A nanobody against a Methylosinus acyl carrier protein

The target was acyl carrier protein from Methylosinus, with this sequence: MIDLVRQAIDEHGRLSAPARELGVNSDLYELGLTSFAAVRIMLALENAYGVQFPEHMLRRRNFASIGAIVACLRELERKVAA

The starting nanobody, numbered sequentially along its chain like the target, was: QVQLQESGGGLVQAGGSLRLSCAASGSISSFLSIGWYRQAPGKQRELVAHSYSDGDTYYADSVKGRFTISRDNAKNTVYLQMNSLKPEDTAVYYCNAISLVSSEVLAGYWGQGTQVTVSS

Predicted starting complex, target first:
């Protein structure tokens, strides 16, 4: 899961550093993530995991770090599996 | 309040084409993205395609090369051209737009959906 999130950040995030160099809690917005790029990352992850981010997850803080994104995806995968 | 209205769904034979339209009540140039999801019976709603505000596009792997998203800003309308349709494309197709409503909140807007049925 973390590896796919790092890949989506590299492909769509347009950050100043490669995702492999980021800590799980590194602030992506400080590294140049925009709300536009966050939406691109979200849509790539929806396709990769076959999930949809619900409206309550459409918050800036949910895309602020690799850890935050992974937490959202784990919740969504648990909901699909149930 | 943004309202989205889909049209253009219907019954089509496999290998055929359809063009879906999504008319917005406001300017589509103000959205971060606008595009299409679909939901087949018994399945989770899935991404199909999105058009971004910078003119770039995104397609799900299952539709790349067959579907094309486009927009007409003068009509505040987004189109999905669906070619080489397959029975597995059968679903309700939903228009979705994403906008920034504050520094902390994104908003998603949904249409009512239009049925696409692809017969063999």
């Amino acid at each position: 899961m973390i590896d796919l999130v790092r890949q989506a950040i590299d492909e769509h995030g347009r950050l100043s550093a490669p995702a492999r160099e980021l800590g799980v809690n590194s602030d992506l917005y400080e590294l140049g993530l925009t709300s536009f790029a966050a939406v691109r990352i979200m849509l790539a992850l929806e396709n990769a995991y076959g999930v949809q981010f619900p409206e309550h997850m459409l918050r800036r803080r949910n895309f602020a770090s690799i850890g935050a994104i992974v937490a959202c995806l784990r919740e969504l995968e648990r909901k699909v599996a149930a | 309040q943004v309202q989205l209205q889909e049209s253009g769904g219907g019954l089509v034979q496999a290998g055929g084409s359809l063009r879906l339209s999504c008319a917005a009540s406001g300017s589509i140039s103000s959205f971060l993205s606008i595009g299409w999801y679909r939901q087949a019976p018994g399945k989770q709603r899935e991404l199909v395609a999105h058009s971004y505000s910078d003119g770039d596009t995104y397609y799900a792997d299952s539709v790349k090369g067959r579907f094309t998203i486009s927009r007409d800003n003068a009509k505040n309308t987004v189109y999905l051209q669906m070619n080489s349709l397959k029975p597995e494309d059968t679903a309700v197709y939903y228009c979705n737009a994403i906008s920034l409503v504050s520094s902390e909140v994104l908003a998603g807007y949904w249409g009512q959906g239009t049925q696409v049925t692809v017969s063999s």

All structures and effects here came from comparing computed models, and none was measured.

Our model estimated that Y58Q left binding about unchanged. In the binder's CDR2, Y58 had rested against target H12, A44 and N47 and hydrogen-bonded to N47. Glutamine traded all this for contact with target L43, suggesting that the tyrosine was dispensable. The starting design remained the parent sequence, the best so far and the basis for the next mutant.

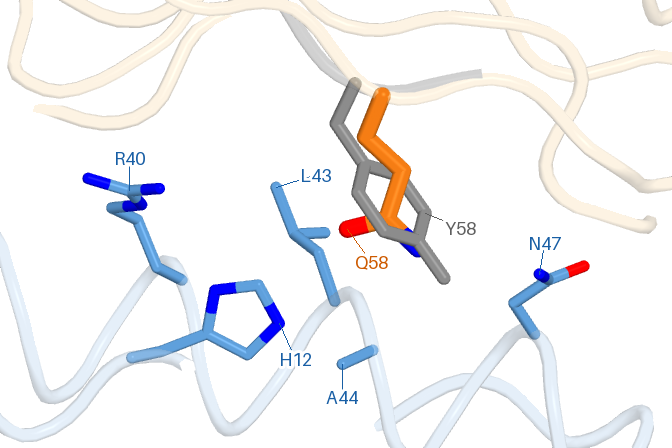
Y58Q near target H12, L43, A44 and N47, with the old side chain gray, the new one orange and target residues blue. The close-ups each come from a single predicted structure, whose polar contacts are dashed; the text follows the consensus of the predictions, so the two can differ.

What Y58I did, basically, was boost predicted binding. Isoleucine also gave up the tyrosine's hydrogen bond, but it settled against target L43 and A44, a nonpolar helical patch that probably suited it better than it suited glutamine. The backbone of binder Y59 also gained a hydrogen bond to target N47. This mutant became the parent sequence.

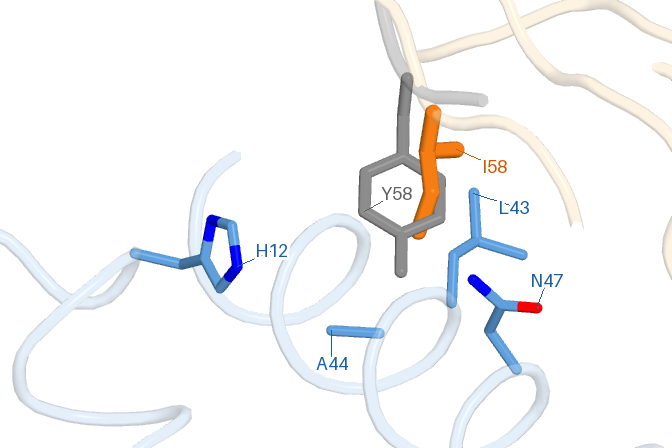
Y58I beside target H12, L43, A44 and N47.

Predicted binding after D54S+D56Q+Y59A, all in CDR2, was worse than that of the parent sequence. Both aspartates had formed salt bridges with target R40, and D54 had also touched target F36. S54 made no lasting contact, Q56 only hydrogen-bonded to R40, and A59 kept the backbone bond to target N47. Lost charge pairing was the likeliest cause, though no replacement was tested alone.

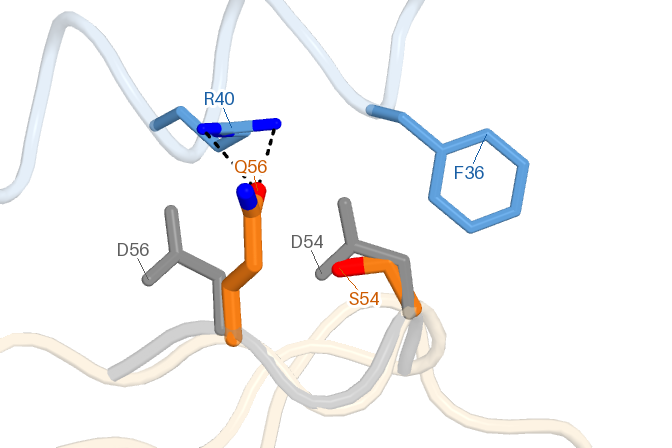
D54S and D56Q with target F36 and R40.

With L106N+A107R in CDR3, the modelled binder appeared to underperform the parent sequence. L106 had lain against target V39 and L58, with a backbone hydrogen bond to L58, whereas asparagine merely grazed target E55. R107 gained a salt bridge to target E46 and hydrogen bonds to F53 and E55, but binder L32 lost target S35 and V39. The new polar contacts apparently could not make up for these losses.

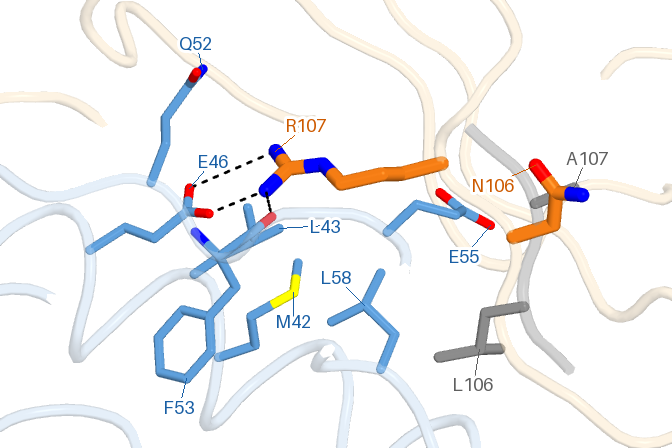
L106N and A107R near target E46, F53, E55 and L58, with the old binder overlaid on the new pose.

Our model estimated that Y52F, in CDR2, diminished binding. Tyrosine had contacted target F36, R40 and L43, while phenylalanine exchanged F36 for V39. Binder D54 also lost target F36, and binder L32 lost target V39. Only a hydroxyl had been removed, so that group may have helped seat the ring and its neighbors.

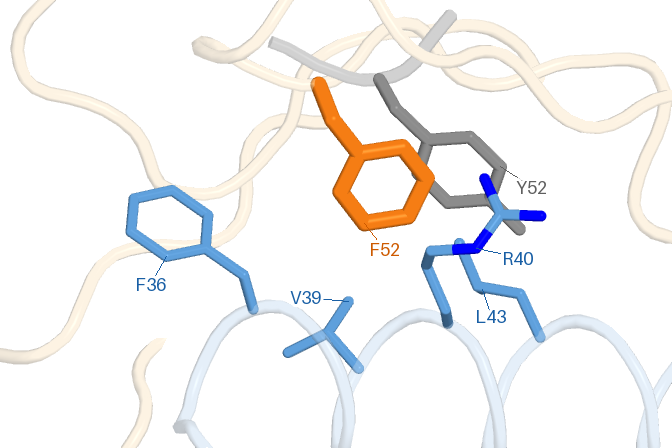
Y52F among target F36, V39, R40 and L43.

What Y52F+V105L+G108W did was reduce predicted binding sharply. F52 again lost target F36. In CDR3, L105 met target R59 as valine had, while W108 replaced glycine's backbone bond to target E55 with contacts to M42, Q52 and L58. The drop exceeded that of Y52F alone, implicating the CDR3 pair, perhaps through tryptophan's bulk.

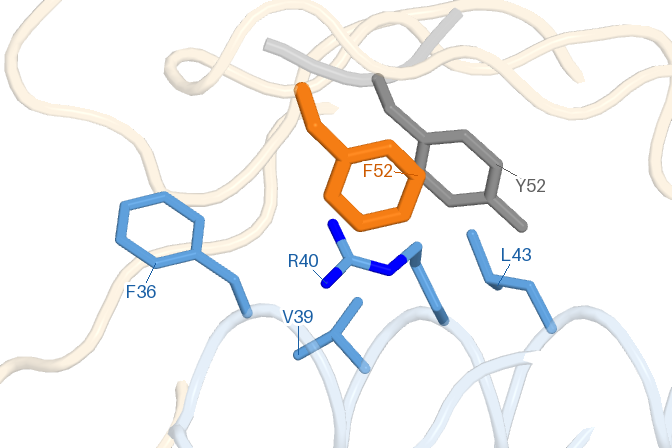
The Y52F replacement of this mutant, with target F36, V39, R40 and L43.

Predicted binding after S103E+A107G+G108S, all in CDR3, was better than that of the parent sequence. E103, like serine, only brushed target R60. G107 lost alanine's faint contact with target E55 and L58, and S108 brushed those residues without glycine's backbone bond to E55. The contacts did not explain the gain. All three replacements entered the parent sequence.

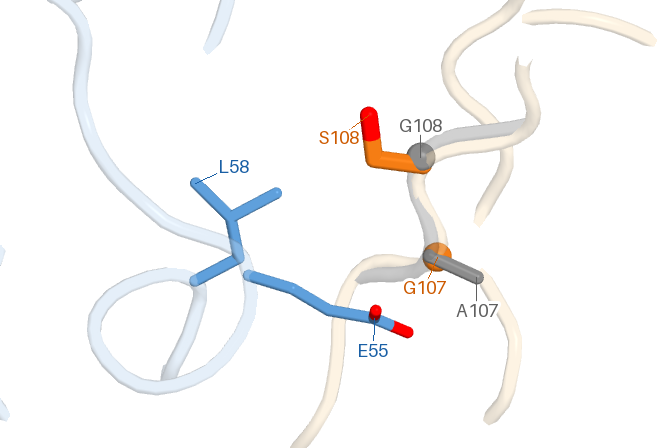
A107G and G108S near target E55 and L58.

With Y52F+E104T+L106Y in place, the binder was predicted to fall short of the parent sequence. In CDR3, T104 and Y106 kept the backbone bonds to target R60 and L58, respectively, and Y106 left target V39 for S35, R59 and F63. F52 lost target F36 once more, and since Y52F had been unfavorable alone, the other replacements could not be judged.

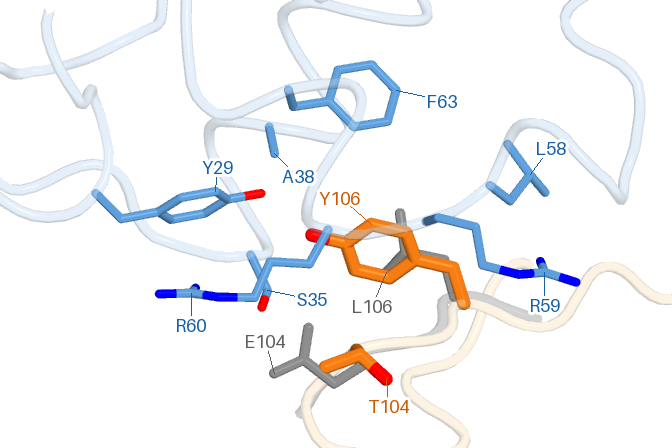
E104T and L106Y with target S35, L58, R59, R60 and F63.

Our model estimated that Y59H+L100Q boosted binding. In CDR3, L100 had by now only skimmed target S35, whereas glutamine hydrogen-bonded to it, a natural match for a serine. In CDR2, H59 lost tyrosine's backbone bond to target N47, but binder framework residue D61 gained hydrogen bonds to that asparagine. Either change could have helped, and both joined the parent sequence.

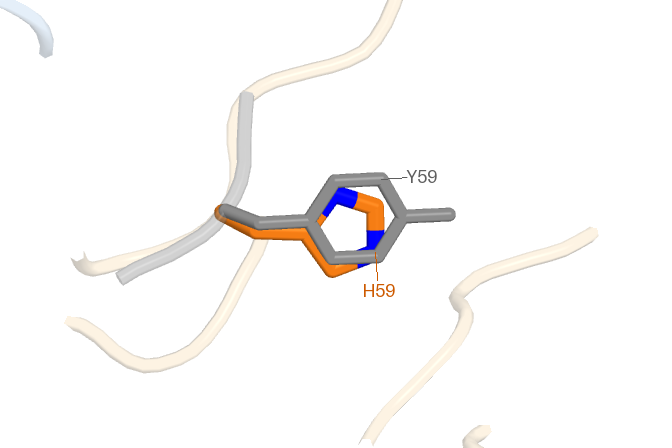
Y59H, with no target residue close enough to be drawn.

What L32P did, in the prediction, was reduce binding. This CDR1 leucine had covered target S35, F36 and V39, and proline no longer reached S35. Binder Y52 and D54 also lost target F36, so the shorter, more rigid residue probably disturbed the surrounding fit. A new salt bridge from binder D54 to target R14 did not compensate.

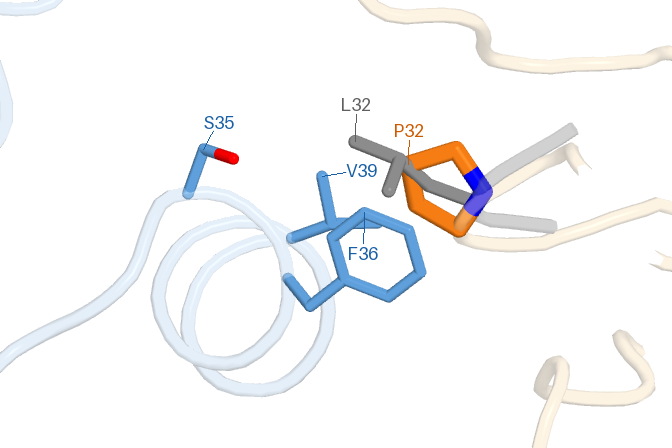
L32P against target S35, F36 and V39.

Predicted binding after S33A+E104D+V105Q was weaker than that of the parent sequence. In CDR1, A33 stayed at the fringe of target V39 and L43, as serine had. In CDR3, D104 kept the backbone bond to target R60, and Q105 still met target R59. Binder framework residue R45 lost its hydrogen bond to target Q52, but otherwise the contacts offered little explanation.

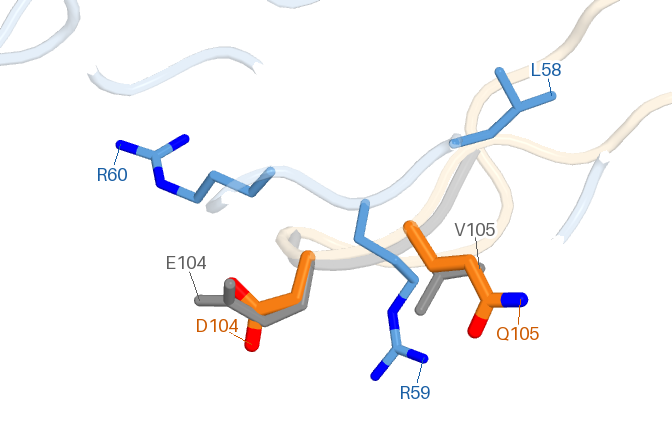
E104D and V105Q beside target L58, R59 and R60.

With I98L in CDR3, the modelled binder appeared to match the parent sequence. Isoleucine had touched target V39, while leucine touched L43 instead, and binder L106 regained V39. One hydrophobic contact seemingly stood in for another. The parent sequence kept I98.

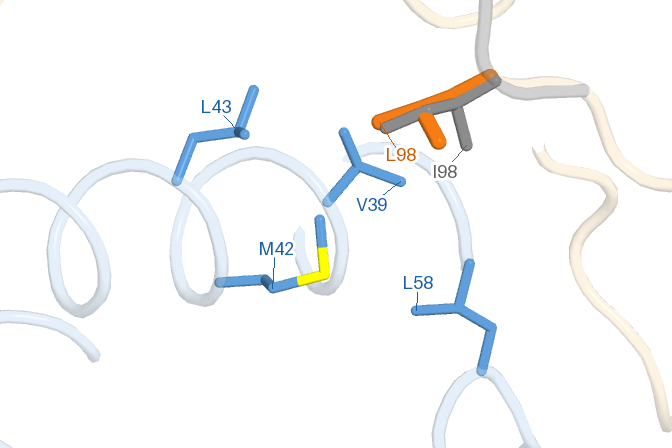
I98L among target V39, M42, L43 and L58.

Our model estimated that Y52W+D54M greatly diminished binding. W52 retained target R40 and L43 but lost F36. M54 held no stable contact, giving up both target F36 and the salt bridge to R40. These CDR2 positions seemed to need a specific shape and charge more than extra hydrophobic bulk.

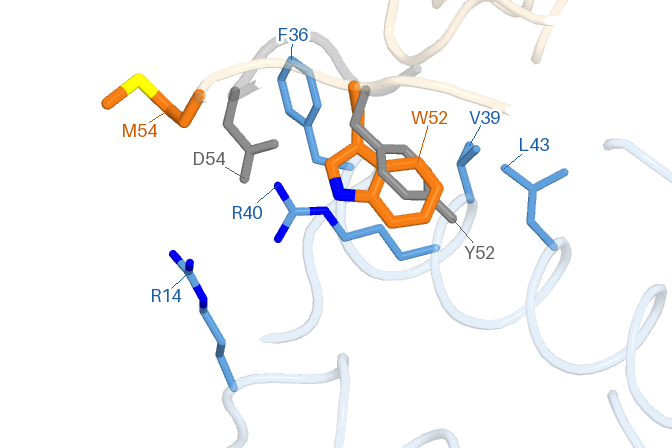
Y52W and D54M near target R14, F36, R40 and L43.

What L32N+Y52S did was lower predicted binding. N32 hydrogen-bonded to target S35 and kept V39 but lost F36, while S52 retained only target R40. Binder S53 picked up F36, and binder D54 and D56 formed salt bridges to target R14, yet the small polar residues probably covered the hydrophobic helix face too poorly.

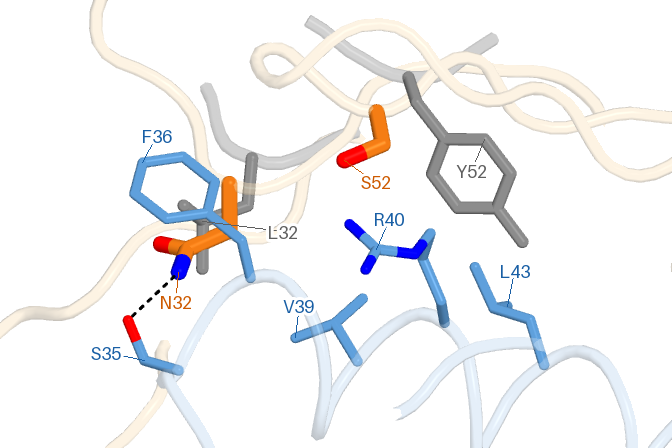
L32N and Y52S with target S35, F36, V39, R40 and L43.

Predicted binding after H50N+E103M+S108N was far worse than that of the parent sequence. In CDR2, N50 still touched target L43. In CDR3, M103 remained marginal to target R60, and N108 pressed more closely on target E55 and L58. Elsewhere, binder I58 lost target A44 and binder D61 lost its bonds to target N47. That rearrangement may have mattered, but could not be traced to one replacement.

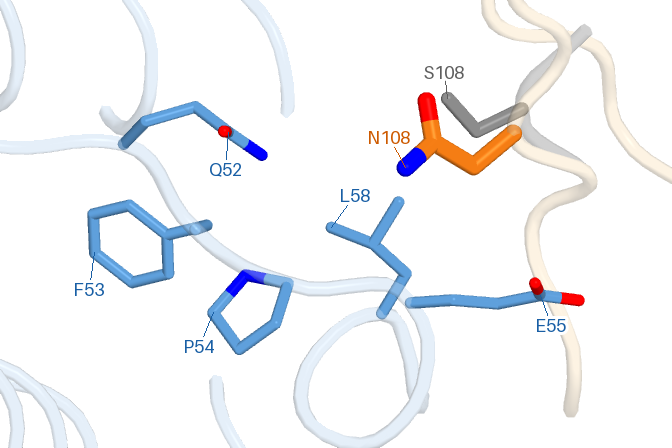
S108N near target Q52, E55 and L58.

With L32R+S33G+D54S in place, the binder was predicted to trail the parent sequence badly. R32 kept target F36 and V39 and hydrogen-bonded to S35, while G33 lost serine's slight contacts. S54 left target F36 and offered R40 a hydrogen bond instead of a salt bridge. Binder D61 again lost target N47. Adding positive charge while removing negative charge plausibly suited this arginine-bearing surface poorly.

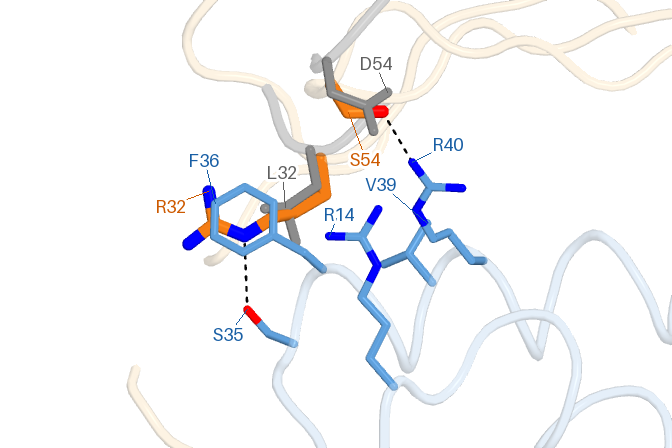
L32R and D54S with target R14, S35, F36, V39 and R40.

Our model estimated that I58L+E103K+L106V weakened binding. The binder's new L58 kept target L43 but lost A44. V106 preserved leucine's contact and backbone bond with target L58. K103 only brushed target R60, but put a positive charge near it. The lost A44 contact or charge repulsion could each have contributed.

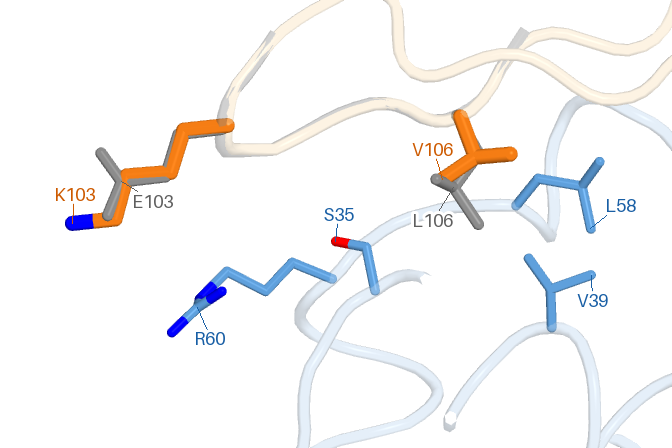
E103K and L106V near target V39, L58 and R60.

The best design overall carried Y58I+Y59H+L100Q+S103E+A107G+G108S and was predicted, with a confidently modelled interface, to bind far better than the start: QVQLQESGGGLVQAGGSLRLSCAASGSISSFLSIGWYRQAPGKQRELVAHSYSDGDTIHADSVKGRFTISRDNAKNTVYLQMNSLKPEDTAVYYCNAISQVSEEVLGSYWGQGTQVTVSS

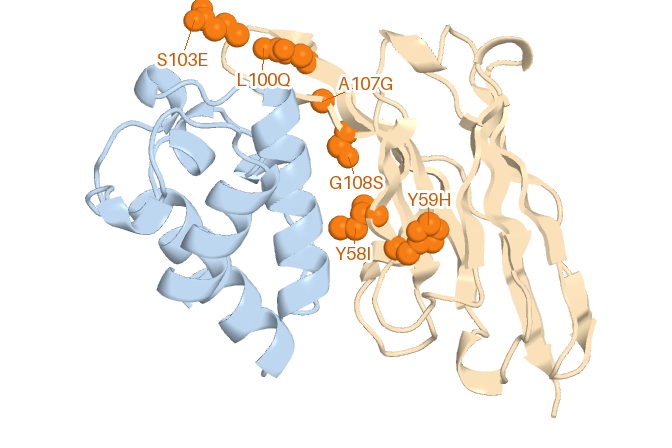
The final complex, with the target pale blue, the binder pale orange and the side chains that differ from the start as orange spheres.

The predictions favored hydrophobic cover for the target helix bearing F36, V39, L43 and A44. On the binder, that meant leucine at 32, tyrosine at 52, isoleucine at 58 and either isoleucine or leucine at 98, all supported by single replacements. Evidence from combined replacements, and so less certain, favored H50 against target L43, aspartates at 54 and 56 for target R40, and glutamine at 100 for target S35. Binder framework residues Y37, R45 and D61 supplied hydrogen bonds to target E46, Q52 and N47, respectively.

In CDR3, the favored design joined the backbones of binder E104 and L106 to target R60 and L58, with a hydrophobic side chain at 106, small residues at 107 and 108 and glutamate at 103. The predictions argued against proline at 32 and replacing Y52 and, more tentatively, against removing the CDR2 negative charges, adding positive ones at 32 or 103, or enlarging 107 and 108.